# Side-chain edits to a minibinder against a phage tail assembly chaperone-like protein

The site on this target, a phage tail assembly chaperone-like domain-containing protein, mixes nonpolar side chains with charged ones and spans both helices and loops. A binder must cover the nonpolar surface without leaving buried polar groups short of partners. Every effect reported here rests on a computed assessment of a predicted structure, not on measurement.

Target sequence, possibly one domain of the protein: MIIEAILKLNPKAEVSVSGDDINTIVWENGTPPIPKEQILAIIPQVELDIALDNLRAKRNKLLADSDYIVLADSTITPAKKSEWMNYRTALRNLTQGLDTIEKVNNVAYPLKPSK

Starting 80-residue binder: SEEAARAARELRRVLRSLVESPLGRRSIAWALRRRGGFTAEEFVDLVKRYAPDITEEQQKILRDSFRRIPKEKLRELAAQ

The two are predicted to dock like this:
């Protein structure tokens, strides 16, 4: 979390950190030191950012896996195609309102349509 | 070498499929630039933060590739 917190505060930071230990930070190439208190204060947001990024990656894979179904040359019925379009819309909205790690971890995925 | 080039292509392929997060891409680029100060196991642990469902096979590829790829090649990957 320390690296991610530093990079969130200063995307240009050049630092060394060992074992995710705040006491091992070395500021390199003239990078202005960031107070440890400021780094620690942002860690809960970094944890949420990582959890959301991981959920988005999973969501994006499910969208990519279903792309072929909604192509114009698909042979599925119009009713089945609508079910898949609804599924994809639910996926696009999956991360709305998830403002805690608990909400992210407990999110309800839409059910995949049957073949 | 040819082995290093294959390892670099494989590592890039695996990372691109696993890590789409901007924060994750930046953190991993940092790790690739600092191979001498970063163990292969620390690198795999960092990737797992952004791809918690990776397989043991993918973890092995990440470890082996990180150890085998010369620093210059890793820096090229980090710029992408």
């Amino acid at each position: 979390m320390i690296i991610e917190a530093i990079l969130k505060l200063n995307p240009k930071a050049e630092v060394s950190v060992s074992g995710d230990d705040i006491n091992t930070i070395v500021w390199e190439n003239g990078t202005p030191p960031i107070p440890k208190e400021q780094i620690l204060a942002i860690i809960p947001q970094v944890e949420l950012d990582i959890a959301l990024d991981n959920l988005r990656a999973k969501r994006n894979k499910l969208l990519a896996d279903s792309d072929y179904i909604v192509l114009a040359d698909s042979t599925i019925t119009p009713a089945k195609k609508s079910e898949w379009m609804n599924y994809r819309t639910a996926l696009r909205n999956l991360t709305q309102g998830l403002d805690t790690i608990e909400k992210v971890n407990n999110v309800a995925y839409p059910l995949k349509p049957s073949k | 070498s040819e082995e290093a080039a294959r390892a670099a292509r494989e590592l890039r392929r695996v990372l691109r499929s696993l890590v789409e997060s901007p924060l994750g891409r930046r953190s991993i680029a940092w790790a690739l630039r600092r191979r001498g100060g970063f163990t292969a196991e620390e690198f795999v642990d960092l990737v797992k933060r952004y791809a918690p469902d990776i397989t043991e096979e993918q973890q092995k590829i990440l470890r082996d590739s990180f150890r085998r790829i010369p620093k210059e090649k890793l820096r090229e990957l980090a710029a992408q």

In the starting model, binder S21, in a loop, hydrogen-bonded to target D53. On the binder's second helix, R26 lay against target L7 and W30 against I3 and V15, while R34 in the following loop reached target S16 and E28. On the third helix, R49 and Y50 both engaged target E4. All edits were made to the binder, each round starting from the best design so far.

## Round 1: S21K+R26W

S21K+R26W was disfavored by the calculation. S21 had donated or shared a hydrogen bond with target D53, and R26 had rested on target L7. Lysine could in principle pair with an aspartate and tryptophan could cover a leucine, but both demand different space from the residues they replaced. The variant had no reliable pose, and neither edit could be singled out.

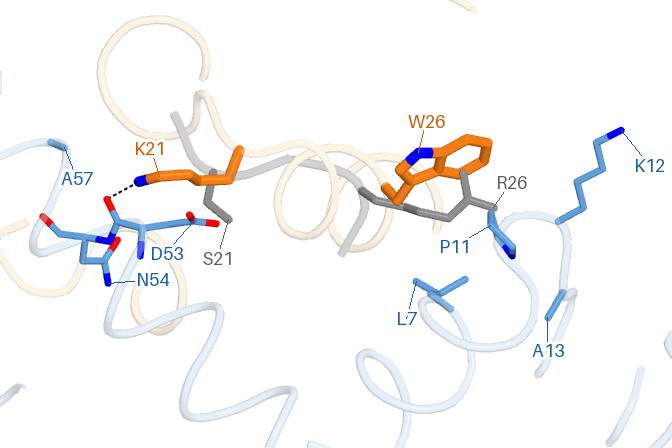
S21K+R26W near target L7, P11 and D53, with old side chains gray, new ones orange and target residues blue. Here and below, any dashes link polar atoms that lie close in one sampled model; the text counts only contacts that most of the models share.

## Round 2: S27A

S27A outperformed the starting design in silico and was carried forward. S27, on the second helix, had only grazed target E4 and L7, whereas alanine packed against E4. Replacing an underused hydroxyl with a small, helix-favoring side chain probably let this face settle more closely. Binder E20 gained contact with target A57 and binder L23 with target K8, although W30 no longer packed against target V15.

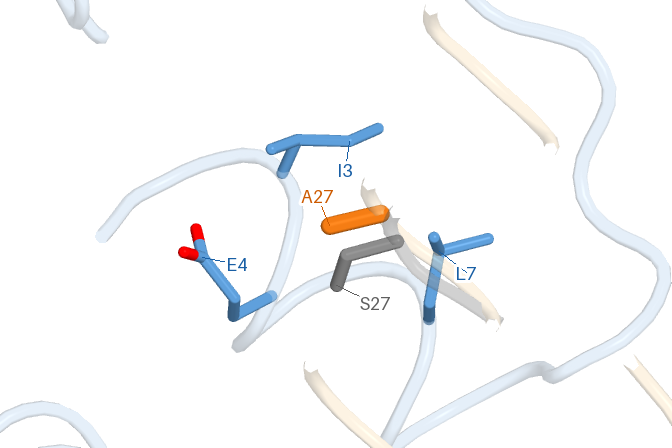
S27A beside target I3, E4 and L7.

## Round 3: A27W+Y50N

A27W+Y50N was predicted to be very harmful. Both original residues had touched target E4, with Y50 also hydrogen-bonding to it and lying against target I50. Tryptophan may have crowded position 27, while asparagine offered less reach and no ring at position 50. No dependable complex emerged to distinguish these explanations.

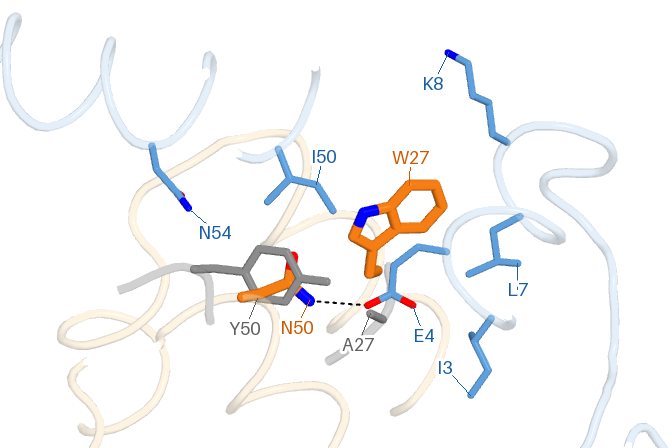
A27W+Y50N among target I3, E4, L7 and I50.

## Round 4: E20L+S21P

The calculation strongly disfavored E20L+S21P. In this binder loop, E20 had contacted target A57 and S21 had bonded to target D53. The edits removed a charge and a hydroxyl, and proline would also have constrained the backbone. Any of these changes might explain why the binder could not be placed with confidence.

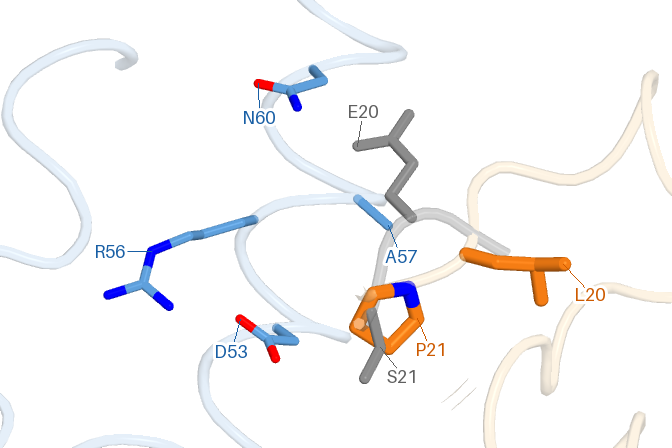
E20L+S21P near target D53, R56 and A57.

## Round 5: R26V+R49Q

R26V+R49Q underperformed by a wide margin in silico. R26 had lain against target L7, while R49 had packed on target M1 and formed a salt bridge with E4. Valine is much shorter than arginine, and neutral glutamine cannot form a salt bridge. Losing two positive charges beside acidic target residues was a plausible cause, although the pose was too uncertain to check.

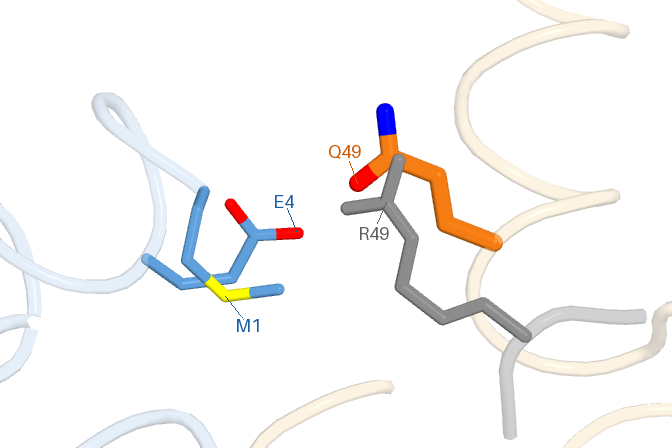
R49Q beside target M1 and E4.

## Round 6: Y50S

Y50S alone was predicted to be severely harmful. Tyrosine had hydrogen-bonded to target E4 while packing against both E4 and target I50, and with serine no credible pose remained. Serine keeps a hydroxyl but holds it close to the backbone, so the position appeared to need reach and packing surface as well as polarity.

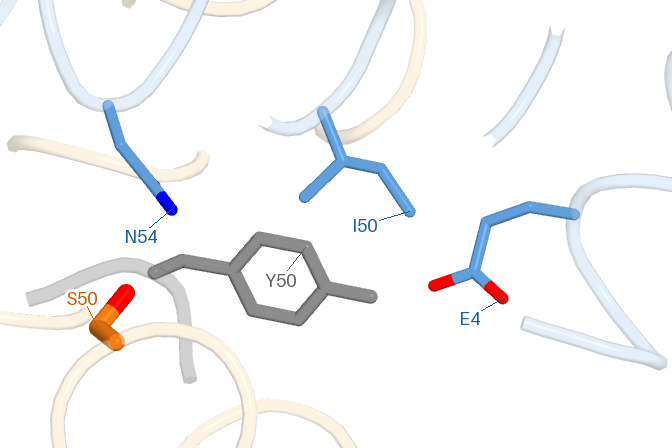
Y50S near target E4, I50 and N54.

## Round 7: E20D

E20D underperformed the best design so far in silico. The binder's glutamate had packed against target A57, whereas aspartate only brushed target N60. Binder L23 also lost its contact with target K8. Because the charge was unchanged, the shorter side chain was the likely cause.

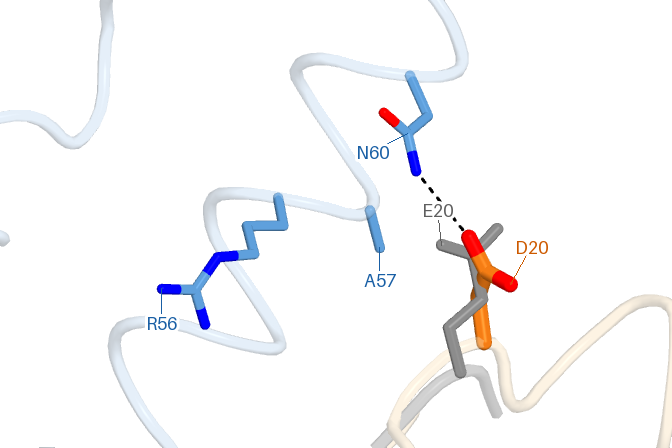
E20D near target R56, A57 and N60.

## Round 8: S21E+Y50N

S21E+Y50N was heavily disfavored by the calculation. Glutamate put a negative charge where serine had bonded to the acidic target D53, and asparagine again removed the ring that had met target E4 and I50. Repulsion and lost packing were both reasonable suspects, but the variant yielded no trustworthy geometry.

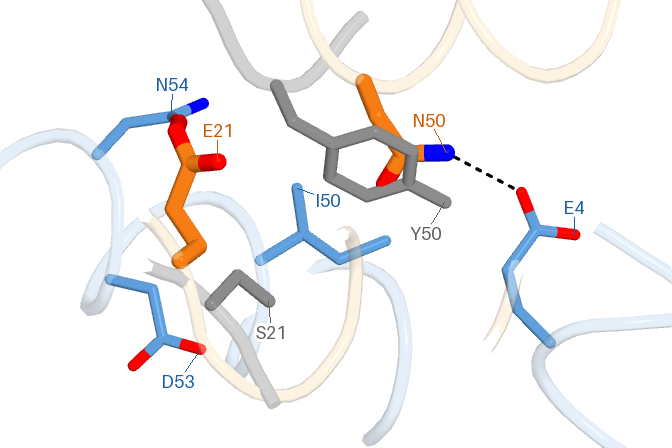
S21E+Y50N near target E4, I50 and D53.

## Round 9: L23E+W30R

For L23E+W30R, the predicted harm was large. On the second helix, L23 had packed against target K8, V46 and D49, and W30 had covered target I3 and hydrogen-bonded to the V15 backbone. The edits brought charges to partly nonpolar surfaces, including an acid near target D49, which may have made burial costly. The binding arrangement was left unresolved.

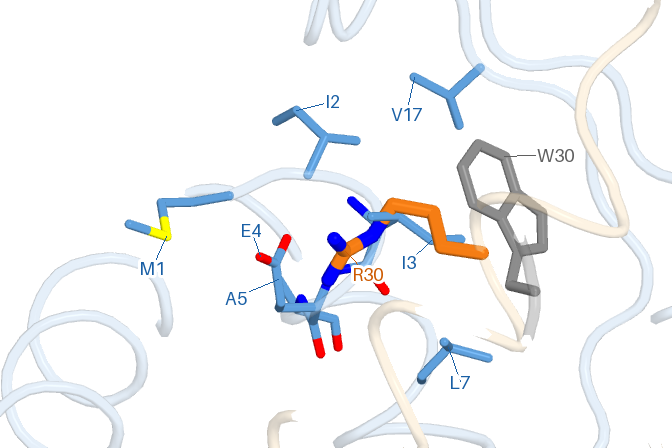
W30R, with the variant laid onto the earlier design's pose, near target I3, L7 and V17.

## Round 10: L23F+A27G

L23F+A27G fell far short of the best design so far in silico. Phenylalanine placed a rigid ring where leucine had fitted among target K8, V46 and D49. One helical turn away, glycine removed the methyl group that had touched target E4 and may have loosened the helix. Without a convincing pose, their contributions remained unknown.

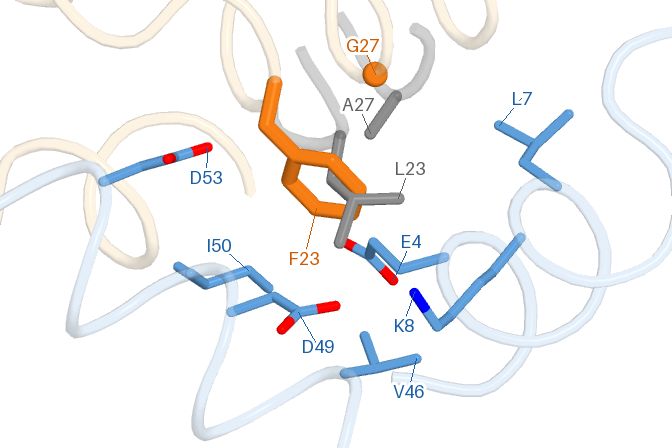
L23F+A27G near target E4, K8, V46 and D49.

## Round 11: R49Y

The calculation strongly disfavored the single edit R49Y. Arginine had combined packing on target M1 with a salt bridge to E4, and the tyrosine variant could not be positioned reliably. Tyrosine supplies bulk and a hydrogen-bond donor but no positive charge, suggesting that arginine's charge or flexible reach mattered here.

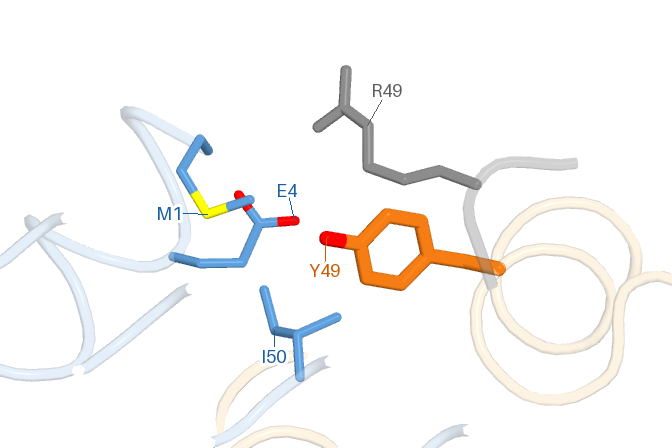
R49Y near target M1, E4 and I50.

## Round 12: W30N+R34H

W30N+R34H was predicted to be helpful, and both edits were kept. Asparagine preserved tryptophan's hydrogen bond to the target V15 backbone but packed against V15 instead of I3. R34 had hydrogen-bonded to target S16 and formed a salt bridge with E28; histidine instead hydrogen-bonded to target E14 and packed against E14 and E28.

Binder F38 gained contacts with target I3 and S16, and L23 gained target E4 while losing K8. The two smaller residues may have allowed a closer fit to the target loop, but this round did not separate their effects.

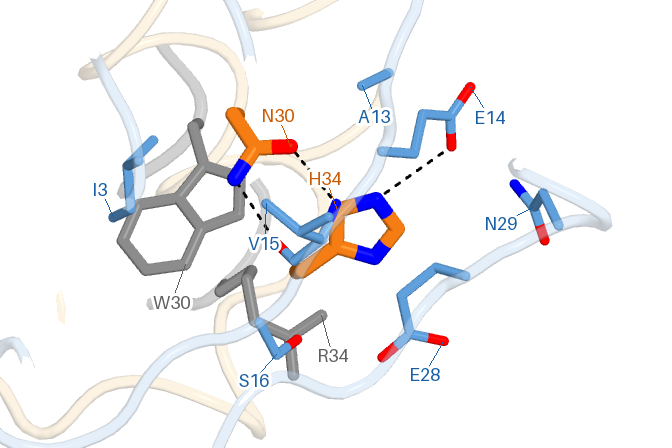
W30N+R34H beside target E14, V15, S16 and E28.

## Round 13: S21R+N30F

S21R+N30F underperformed drastically in silico. Arginine replaced the small serine at target D53 with a much longer side chain. Phenylalanine, unlike asparagine or tryptophan, has no side-chain donor for the target V15 backbone. Either change could have contributed, and no well-defined pose was obtained.

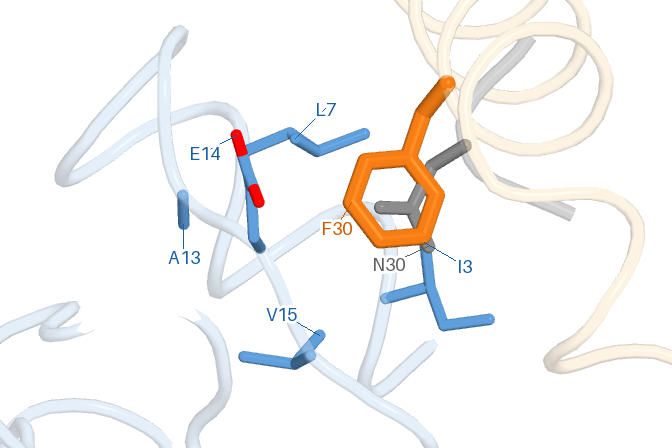
N30F near target I3, E14 and V15.

## Round 14: L23I+R49M

L23I+R49M was predicted to be highly harmful, and its pose was indeterminate. L23 had packed against target E4, and isoleucine moved its branch nearer the backbone. R49 had formed salt bridges with target E4 and D20, packed against M1, E4 and I50, and made a backbone hydrogen bond with N54. Methionine is long and flexible but uncharged, so the result was consistent with a need for charge at position 49, without excluding an effect of L23I.

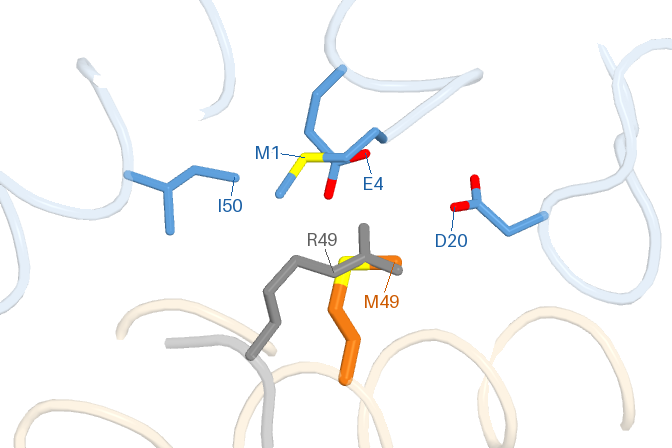
R49M near target M1, E4, D20 and I50.

## Round 15: A27V+Y50H

A27V+Y50H was strongly favored by the calculation and became the best design so far. Alanine had touched only target E4, whereas valine packed against I3, E4 and L7, apparently filling more of the nonpolar patch. Histidine retained tyrosine's hydrogen bond to target E4 and its packing on E4 and I50, with a smaller ring.

Binder L23, R26 and L46 gained contacts with target L7, P11 and I3, respectively. The S21 hydrogen bond to target D53 disappeared, as did packing of E42 on target S18 and R49 on target E4. The added nonpolar contact could explain the gain, but neither edit was tested alone.

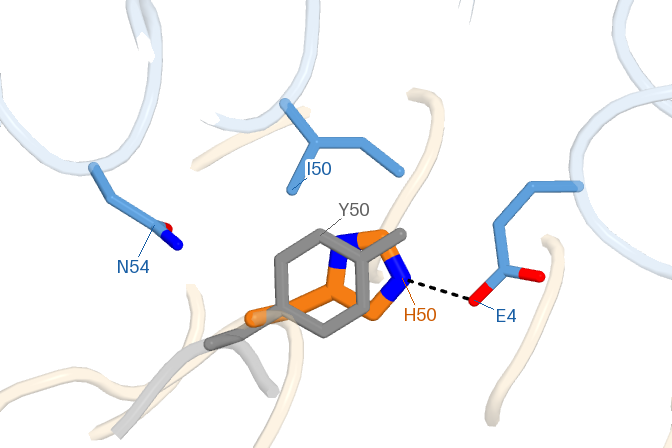
Y50H beside target E4, I50 and N54.

## Round 16: N30W

N30W, which restored the original residue, was predicted to be harmful. Tryptophan kept the hydrogen bond to the target V15 backbone and packed against I3 and V17 instead of V15. Binder H34 gained contacts with target V15 and S16, and R49 a salt bridge with target D20. However, V27 lost target I3 and L7, and R33 lost target E14. The large ring seemed to take over I3 at the expense of valine's fit.

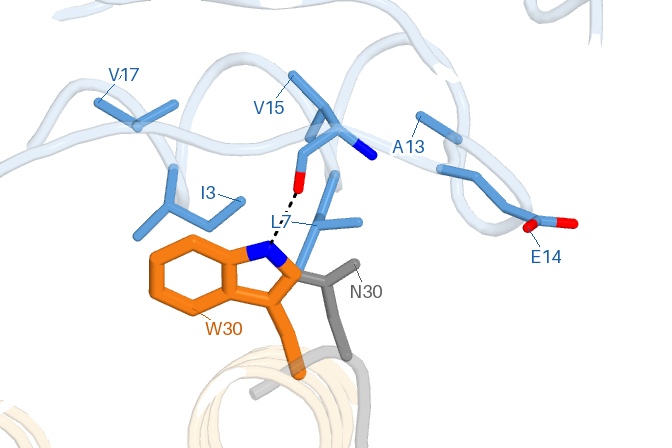
N30W near target I3, L7, V15 and V17.

## The final design and the target's preferences

The best design came from round 15 and differed from the start by S27V+W30N+R34H+Y50H. It far outperformed the start in silico, with a confidently predicted interface.

Final binder sequence: SEEAARAARELRRVLRSLVESPLGRRVIANALRHRGGFTAEEFVDLVKRHAPDITEEQQKILRDSFRRIPKEKLRELAAQ

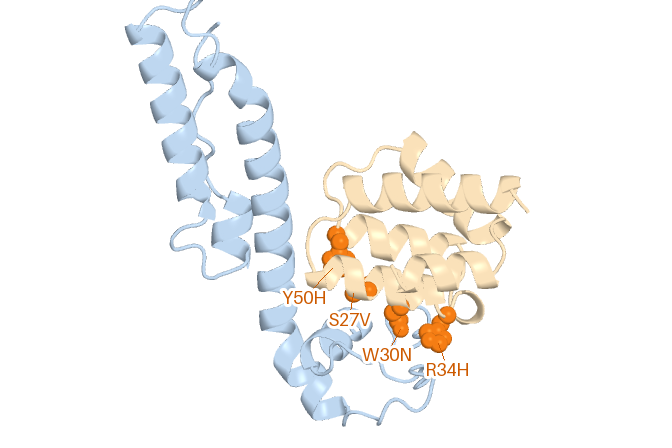
The final complex, with the target pale blue, the binder pale orange and side chains that differ from the start as orange spheres.

The predictions favored nonpolar coverage of target I3 and L7, with a compact valine at binder position 27 supported by L23, F38 and L46. Around target E4, they favored arginine at position 49 and a hydrogen-bonding ring at position 50, histidine or tyrosine, that also reached target I50. Along the target loop, they favored a small donor at position 30 for the V15 backbone, accompanied by H34 against E14 and E28.

The clearest changes to avoid, each disfavored on its own, were serine at 50, tyrosine at 49, aspartate at 20 and, with V27 present, tryptophan at 30. Replacements of S21, L23 and R26, and glycine or tryptophan at 27, appeared only in disfavored pairs, so the predictions argued against them less firmly.